A glutamate, in a helix near the N-terminus of the target, meets both chains of the antibody Fv studied here. The target is a bacterial polymerase nucleotidyl transferase domain-containing protein, possibly just one domain of it.

Target sequence: MKQTIINKLREFFTLQPVEKVWIFGSYSRGEESKESDIDILVRFDKSANVTLFKYISIVNALQSLLRKKIDLVEEGQLKDFAKDSAEQDKILIYERKA

Starting design: VH: QVQLQQSDAELVKPGASVKISCKASGYDLVYFSMHWVKQKPEQGLEWIGYILTAEGSIKYNEKFKGKATLTADKSSSTAYMQLNSLTSEDSAVYFCKMGGISYWGQGTTLTVSS VL: DIVMTQSQKFMSTSLGNRVSVTCKASQNIGNRLAWFQQKPGQSPKTLIYSASYRASGVPDRFTGSGSGTDFTLTINNVQSEDLAEYFCQQFKNYPWTFGGGTKLEIK

This is the structural model for those sequences.
């Protein structure tokens, strides 16, 4: 997993209404290809009223920044079959301190 | 790769207005907040405000309300800051900065002189 | 407004030394602090965000630490290109505010 991608993600999420951000999937395991999506798991601030519009805005910004397809998933929204593998391979990359 | 190119230095008289531009290249301006910062020699840095076009949000430091007006043009990928009713206290270097990424414009020097 | 205080306006050091620049917030800002480097005639460059994360391309001899109200930028193995002014900035509450700066000089 490239440190430059992690650094760009961390800096971007600094200004977003999020508590924690993880990478999971092929990028967290070092198995990514050039065509691989970057799978990102996010916990939004409890007080944030994140609209679909804000969510899409975040995805579009990240795709512009990284020039890769982004799969942005909110914590608790993973499909059942993906939950165990994501929990095993997720890597915390950003955390806000209250 | 992102670059922020600001308009050239300005020398203006008191009472005039000026519009400083900040052109983003390498990505879509719409999805990132554009911040503006004032720096006077020996007085440090002051945050003026930001505009985030995708969310329709603009926020000003209360100190600069009425002084500064922030706008953006999606089609030219350019953000603007207009400063009104200029006085010598407005003489400074003004920077644009993209929020959430490590890019600053090169600065625009404004000199207000009689 | 949250006041950011850098109590040392000037610091002198020698090449290869370790130097620490401090910044104090007037109220708890969690980890919502950034550090910038500015050389004369240049725009600021982001070094550290969220108190401890290095910006892209910043050497690992720059480290940030602290949370709450007390923050430190540490420069290990000071190099000649590190001679600059260093500012902290809080981004917890609007308006965003900056410290007064610390100028690093080499003897």

All structures and binding changes are computational predictions, not measurements. Numbering is sequential along each chain. Antibody residues are marked heavy or light, and unmarked residues belong to the target.

The glutamate is E11, initially contacted by heavy S102 and light Y49. Nearby, F12, A61 and L65 form a nonpolar patch facing the heavy chain, while light CDR-L1 and CDR-L2 reach Y94 through K97. Each candidate is built from, and compared with, the best design so far, called the incumbent.

With heavy S102→D, predicted affinity is far lower. This CDR-H3 serine hydrogen bonds to E11 through both side chain and backbone, whereas the aspartate candidate has no reliable pose. Replacing a hydroxyl with a negative charge beside a glutamate probably turns attraction into repulsion.

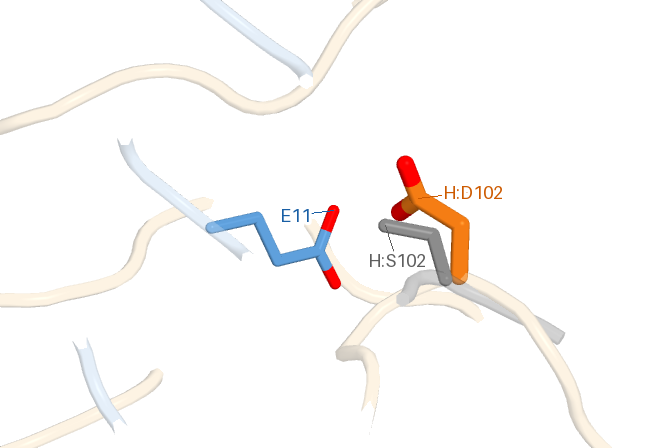
Heavy S102→D, overlaid on the incumbent's pose near E11, with the old side chain gray, the new one orange and target residues blue. Throughout, dashed lines are the polar contacts of just the one model drawn; the text counts only contacts that most of the models share.

Light R54→K ranks about the same as the incumbent. Arginine at this CDR-L2 position only grazes N7, as does lysine, so there is little interaction to gain or lose.

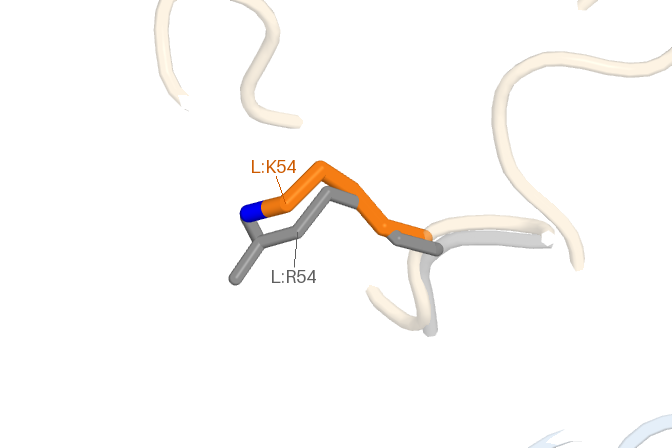
Light R54→K, with no target residue near enough to draw.

The predicted effect of light R54→H is neutral. Histidine is shorter and mostly uncharged, yet makes the same marginal contact with N7. Neither length nor charge seems to matter much here, and arginine stays.

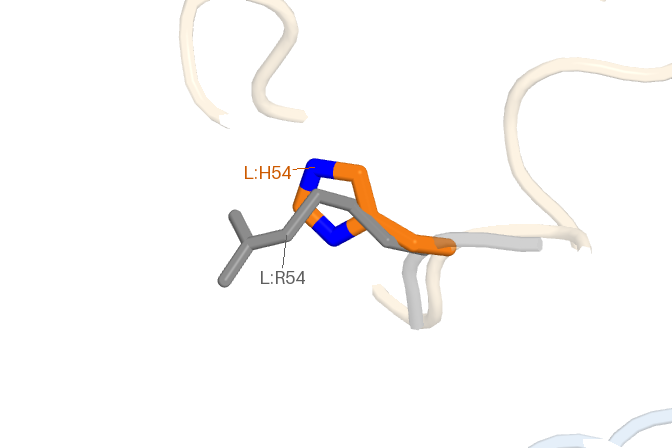
Light R54→H, with no target residue within drawing range.

Under heavy F32→S, the modelled interface deteriorates sharply. The CDR-H1 phenylalanine rests against F12, A61 and L65, and with serine no dependable pose emerges. A small polar side chain presumably cannot replace the ring's cover of this hydrophobic patch.

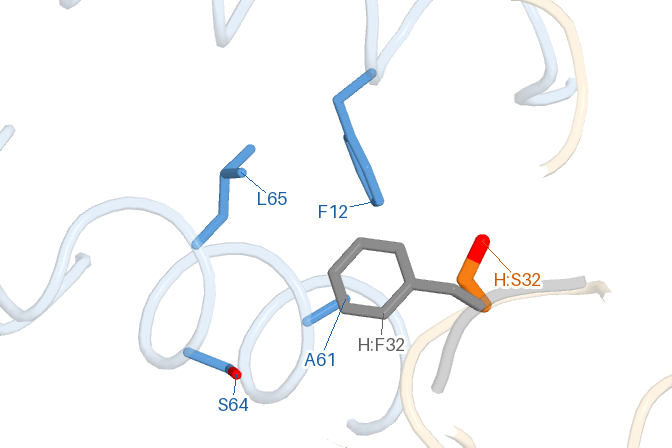
Heavy F32→S, overlaid on the incumbent's pose beside F12, A61, S64 and L65.

Heavy G100→I leaves predicted affinity essentially unchanged. The CDR-H3 glycine's backbone hydrogen bond to F12 gives way to isoleucine packing against L65. Heavy I101 loses its own L65 contact and heavy S102 its backbone bond to E11, while light Y49 trades a bond to N7 for contact with T14. Gains and losses appear to cancel, and the substitution is not kept.

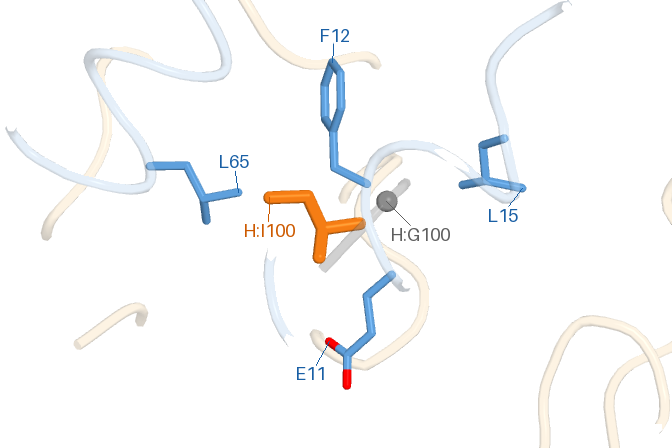
Heavy G100→I among E11, F12, L15 and L65.

Light Y49→W ranks level with the incumbent. The framework tyrosine lies against R10 and E11 and hydrogen bonds to the backbone of N7 and E11. Tryptophan gives up those bonds and lies against E11 and T14, while a backbone bond to E11 is lost from heavy S102 and gained by light S56. Either aromatic ring seems able to cover the helix, and tyrosine remains.

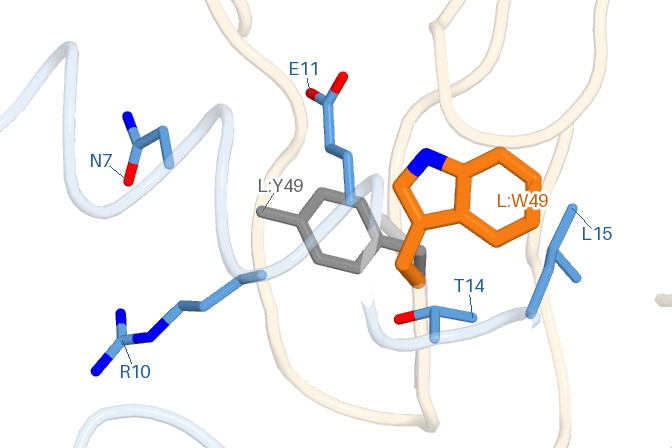
Light Y49→W beside N7, R10, E11, T14 and L15.

Heavy E55→L + heavy I101→H + light R54→L + light W96→T ranks far worse. No trustworthy pose is found. In the incumbent, heavy E55 forms a salt bridge with K54, heavy I101 contacts L65, and light W96 covers L15. Removing the charge and making two hydrophobic residues more polar could each do harm. Light R54 looks the least likely cause, given its earlier tolerance, but no substitution is isolated.

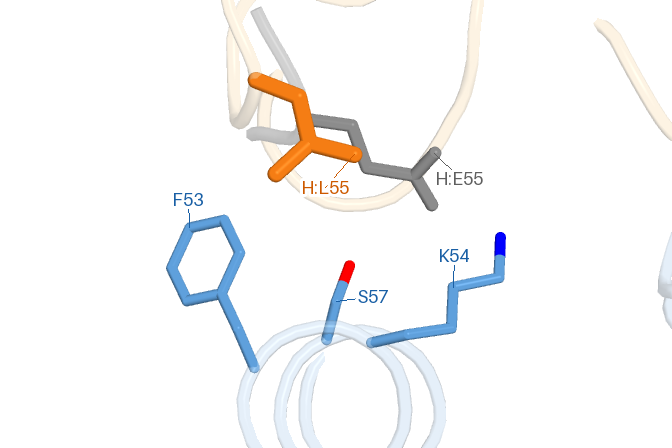
Heavy E55→L, overlaid on the incumbent's pose near F53, K54 and S57.

For light N31→D, predicted affinity is higher. Both residues at this CDR-L1 position lie against R96 and K97 and hydrogen bond to the K97 backbone. Aspartate loses a bond to the E95 backbone but adds a backbone-to-backbone bond with K97. It probably benefits from bringing negative charge to two basic residues without changing size. This candidate becomes the incumbent.

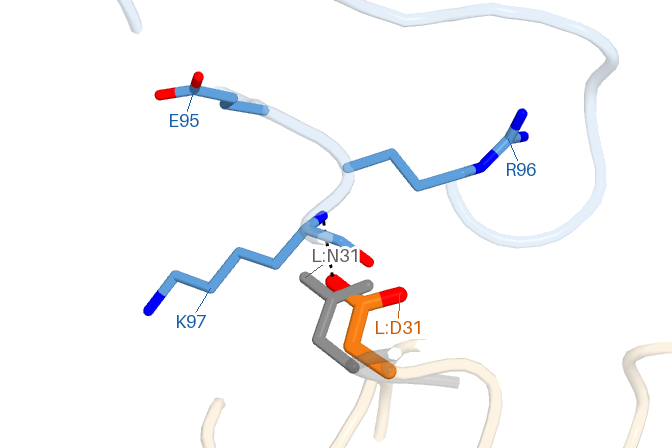
Light N31→D next to E95, R96 and K97.

The predicted effect of light D31→E is strongly negative. Glutamate still touches K97 but loses the hydrogen bonds to it and the packing against R96. Farther away, heavy F32 leaves L65 and heavy E55 leaves S57, although heavy Y31 gains a bond to N60. Since the charge is unchanged, the extra methylene is the likely problem.

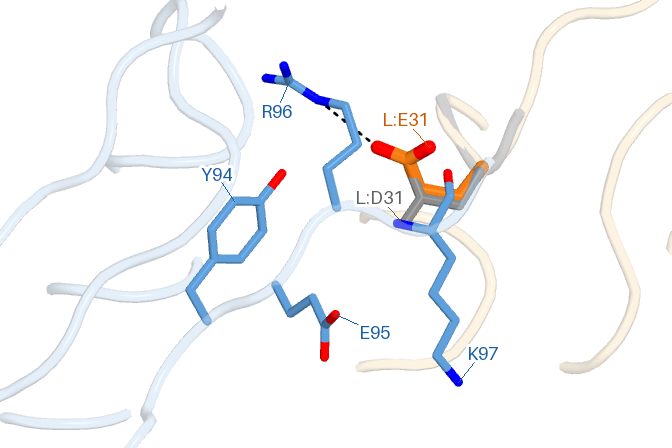
Light D31→E alongside Y94, E95, R96 and K97.

Light S50→R makes the modelled interface deteriorate severely. The CDR-L2 serine hydrogen bonds to T14, while the arginine candidate cannot be placed with confidence. A long cationic side chain may be too bulky here, and nearby R96 and K97 could repel it.

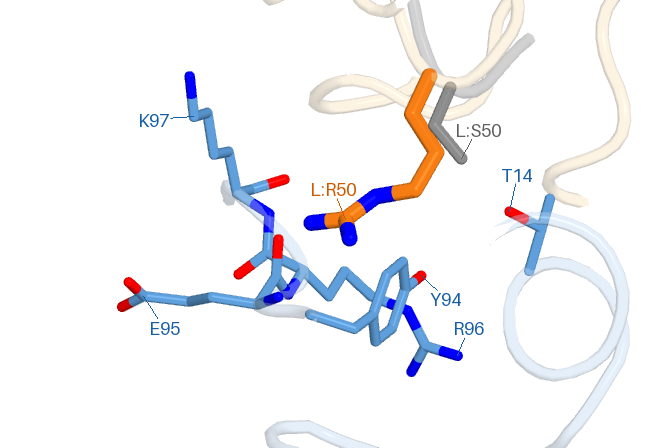
Light S50→R, overlaid on the incumbent's pose near T14 and Y94 through K97.

With heavy G26→D + heavy L52→F + heavy G100→M + heavy I101→A, the modelled interface improves. In CDR-H3, heavy G100 and heavy I101 only brush the target in the incumbent. Now heavy M100 packs against E11, F12 and L65, and heavy A101 sits against E11 with a backbone-to-backbone hydrogen bond. Heavy D26 keeps the glycine's backbone bond to R67, and heavy F52 grazes S57, where leucine had no steady contact.

Elsewhere, light S50 gains contact with Y94 and light Y53 bonds to the E95 backbone, while heavy S102 loses its backbone bond to E11 and light F91 leaves T14. A flexible methionine filling the nonpolar patch, with alanine making room, is a plausible explanation, but the credit belongs to the set. All four substitutions carry forward.

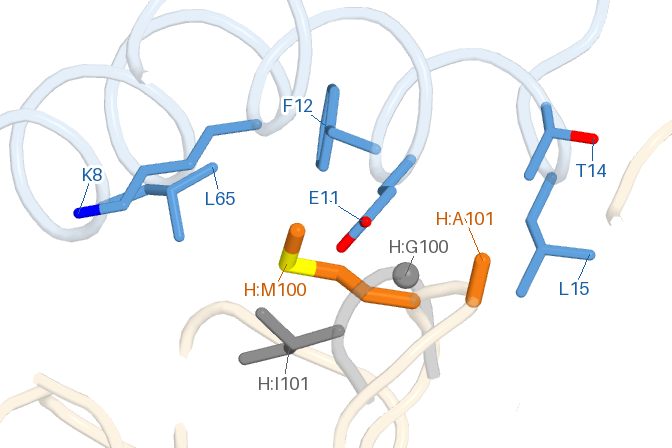
Heavy G100→M + heavy I101→A among K8, E11, F12, T14, L15 and L65.

Light S50→Q gives much lower predicted affinity. Glutamine retains the serine's hydrogen bonds to T14 and Y94 and even adds one to the E95 backbone. Light Y49 and light F91 also gain contacts, while heavy E55 loses a bond to S57. These contacts do not explain the drop, though together with the arginine result it suggests a position that needs a small residue.

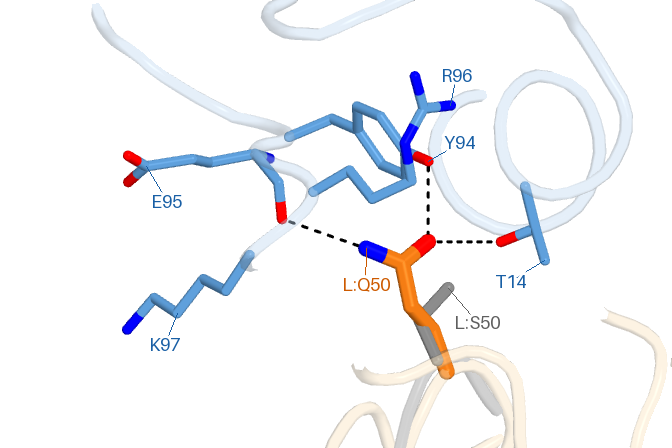
Light S50→Q near T14, Y94, E95, R96 and K97.

Heavy A101→L has no appreciable predicted effect. Leucine lacks the alanine's backbone bond to E11 but packs against E11, F12 and L65. Heavy M100 shifts from F12 and L65 to T14 and L15, and heavy S102 regains its backbone bond to E11. The two neighbours seem to take turns covering one patch, so added bulk brings no net gain. Alanine stays.

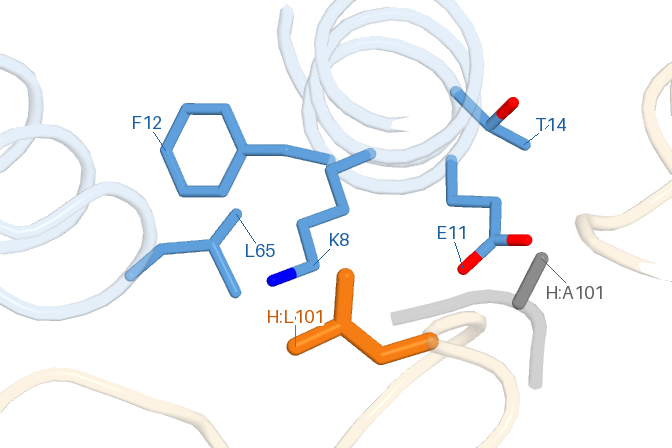
Heavy A101→L with K8, E11, F12, T14 and L65.

Light F91→N ranks better and becomes the incumbent. Phenylalanine and asparagine at this CDR-L3 position both pack against L15, so the contacts leave the gain unexplained. The aromatic ring is evidently dispensable in this model.

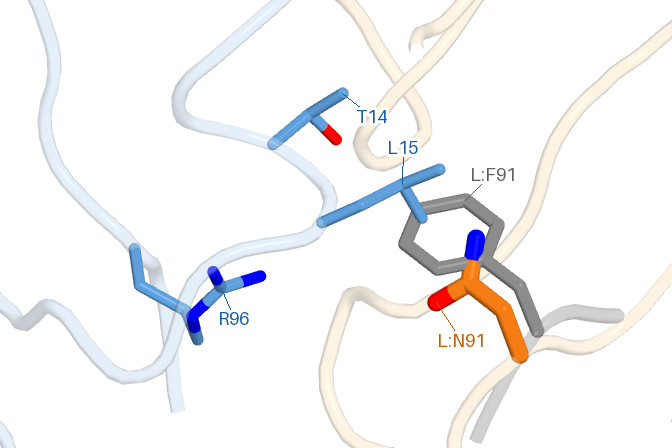
Light F91→N near T14, L15 and R96.

Predicted affinity holds steady with light S56→D. Like the CDR-L2 serine, aspartate touches N7 and bonds to E11 through its backbone, and it adds a hydrogen bond to N7. The cost of taking a carboxylate out of water near E11 may offset that bond. Serine is retained.

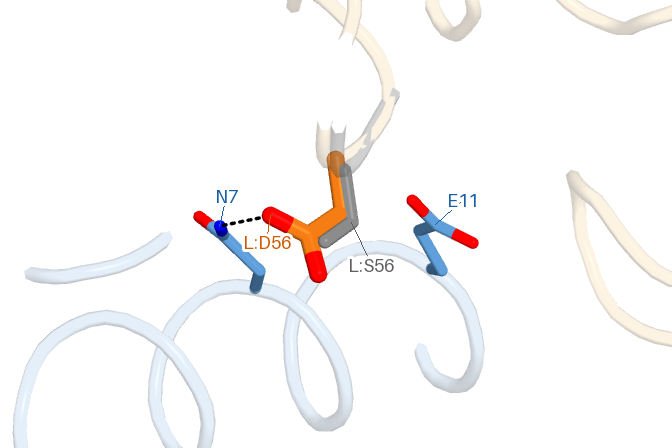
Light S56→D beside N7 and E11.

The modelled interface deteriorates greatly with light R32→K. The CDR-L1 arginine forms a salt bridge with D45 and packs against R96 despite their like charges. Lysine loses both interactions and bonds to the T14 backbone, yet remains near the charge of R96. The light D31 salt bridge to R96, present in the incumbent, also disappears, as do E11 contacts from heavy M100 and heavy A101. Arginine's longer reach and flat guanidinium group probably provide what charge alone cannot.

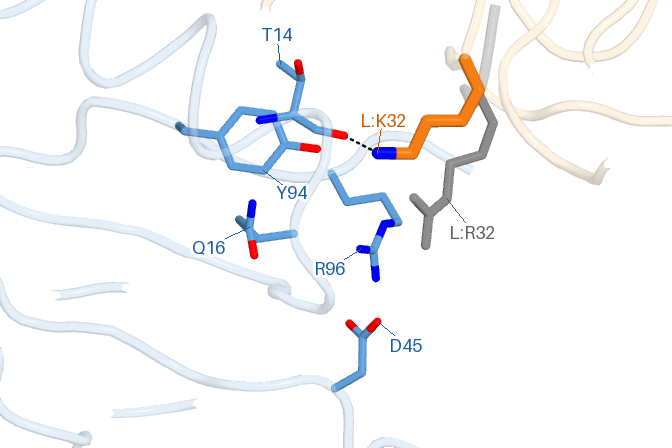
Light R32→K among T14, Q16, D45, Y94 and R96.

Light Y49→E has a large negative predicted effect. Tyrosine now covers R10, E11 and T14, whereas glutamate reaches only T14. Heavy F32 loses F12 and heavy M100 loses E11 and L65, despite new heavy CDR-H1 contacts with S64 and L65. Since tryptophan was tolerated, the likely causes are the missing aromatic surface and another acid near E11.

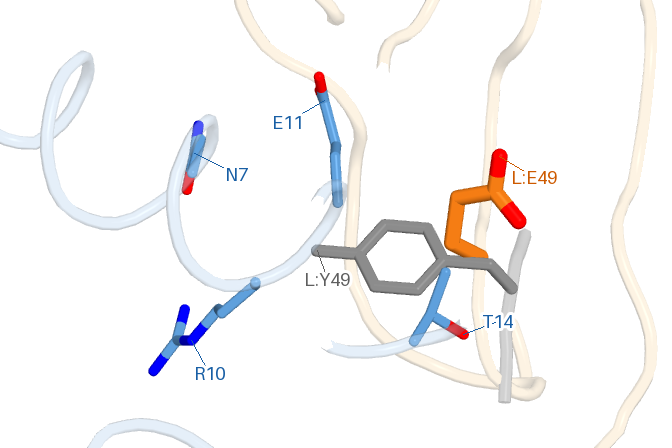
Light Y49→E beside N7, R10, E11 and T14.

Heavy F52→L + light D31→N + light R32→Q + light N91→H ranks worse. Light N31 stays against R96 and K97 but cannot form the salt bridge to R96. Light Q32 hydrogen bonds to R96 but gives up the salt bridge to D45. Heavy L52 remains marginal and light H91 still touches L15, while light S50 loses Y94 and heavy F32 gains S64 and L65. The lost charge pairs fit the earlier results at light positions 31 and 32, though this candidate cannot apportion the blame.

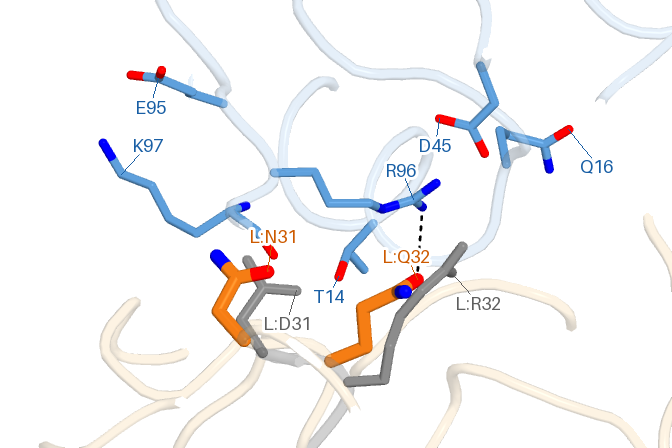
Light D31→N + light R32→Q near T14, Q16, D45, E95, R96 and K97.

The best design overall carries heavy G26→D + heavy L52→F + heavy G100→M + heavy I101→A + light N31→D + light F91→N. Its predicted affinity is far higher than that of the starting design, and its interface is modelled with confidence.

Final design: VH: QVQLQQSDAELVKPGASVKISCKASDYDLVYFSMHWVKQKPEQGLEWIGYIFTAEGSIKYNEKFKGKATLTADKSSSTAYMQLNSLTSEDSAVYFCKMGMASYWGQGTTLTVSS VL: DIVMTQSQKFMSTSLGNRVSVTCKASQNIGDRLAWFQQKPGQSPKTLIYSASYRASGVPDRFTGSGSGTDFTLTINNVQSEDLAEYFCQQNKNYPWTFGGGTKLEIK

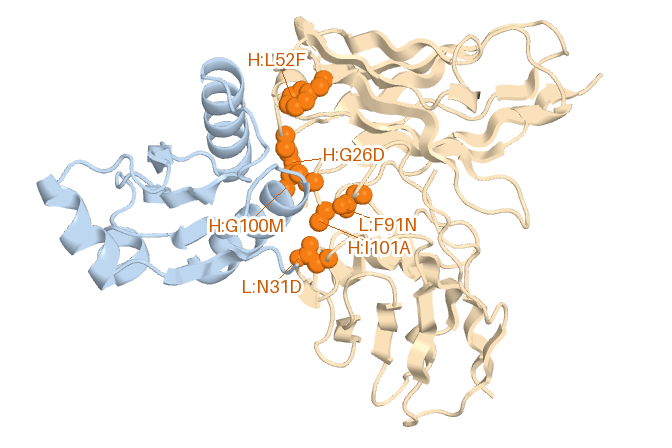
The final complex, with the target pale blue, the binder pale orange and side chains that differ from the start shown as orange spheres.

For this target, the predictions favor hydrophobic cover over F12, A61 and L65, supplied by phenylalanine at heavy 32 and a nonpolar side chain at heavy 100 or 101. Around E11, they favor serine at heavy 102 and an aromatic ring at light 49. The charged region of D45, R96 and K97 is best met by aspartate at light 31 and arginine at light 32, with a small serine at light 50 facing T14 and Y94. Asparagine is preferred to phenylalanine at light 91. Heavy E55 against K54 and light W96 against L15 are sensible to retain, although neither is tested alone, while light 54 and 56 tolerate the changes tried.

The predictions argue against acids at heavy 102 or light 49, a small polar residue at heavy 32, and long side chains at light 50. They also warn against assuming that equal charge means equal fit, since glutamate does not replace aspartate at light 31, nor lysine arginine at light 32.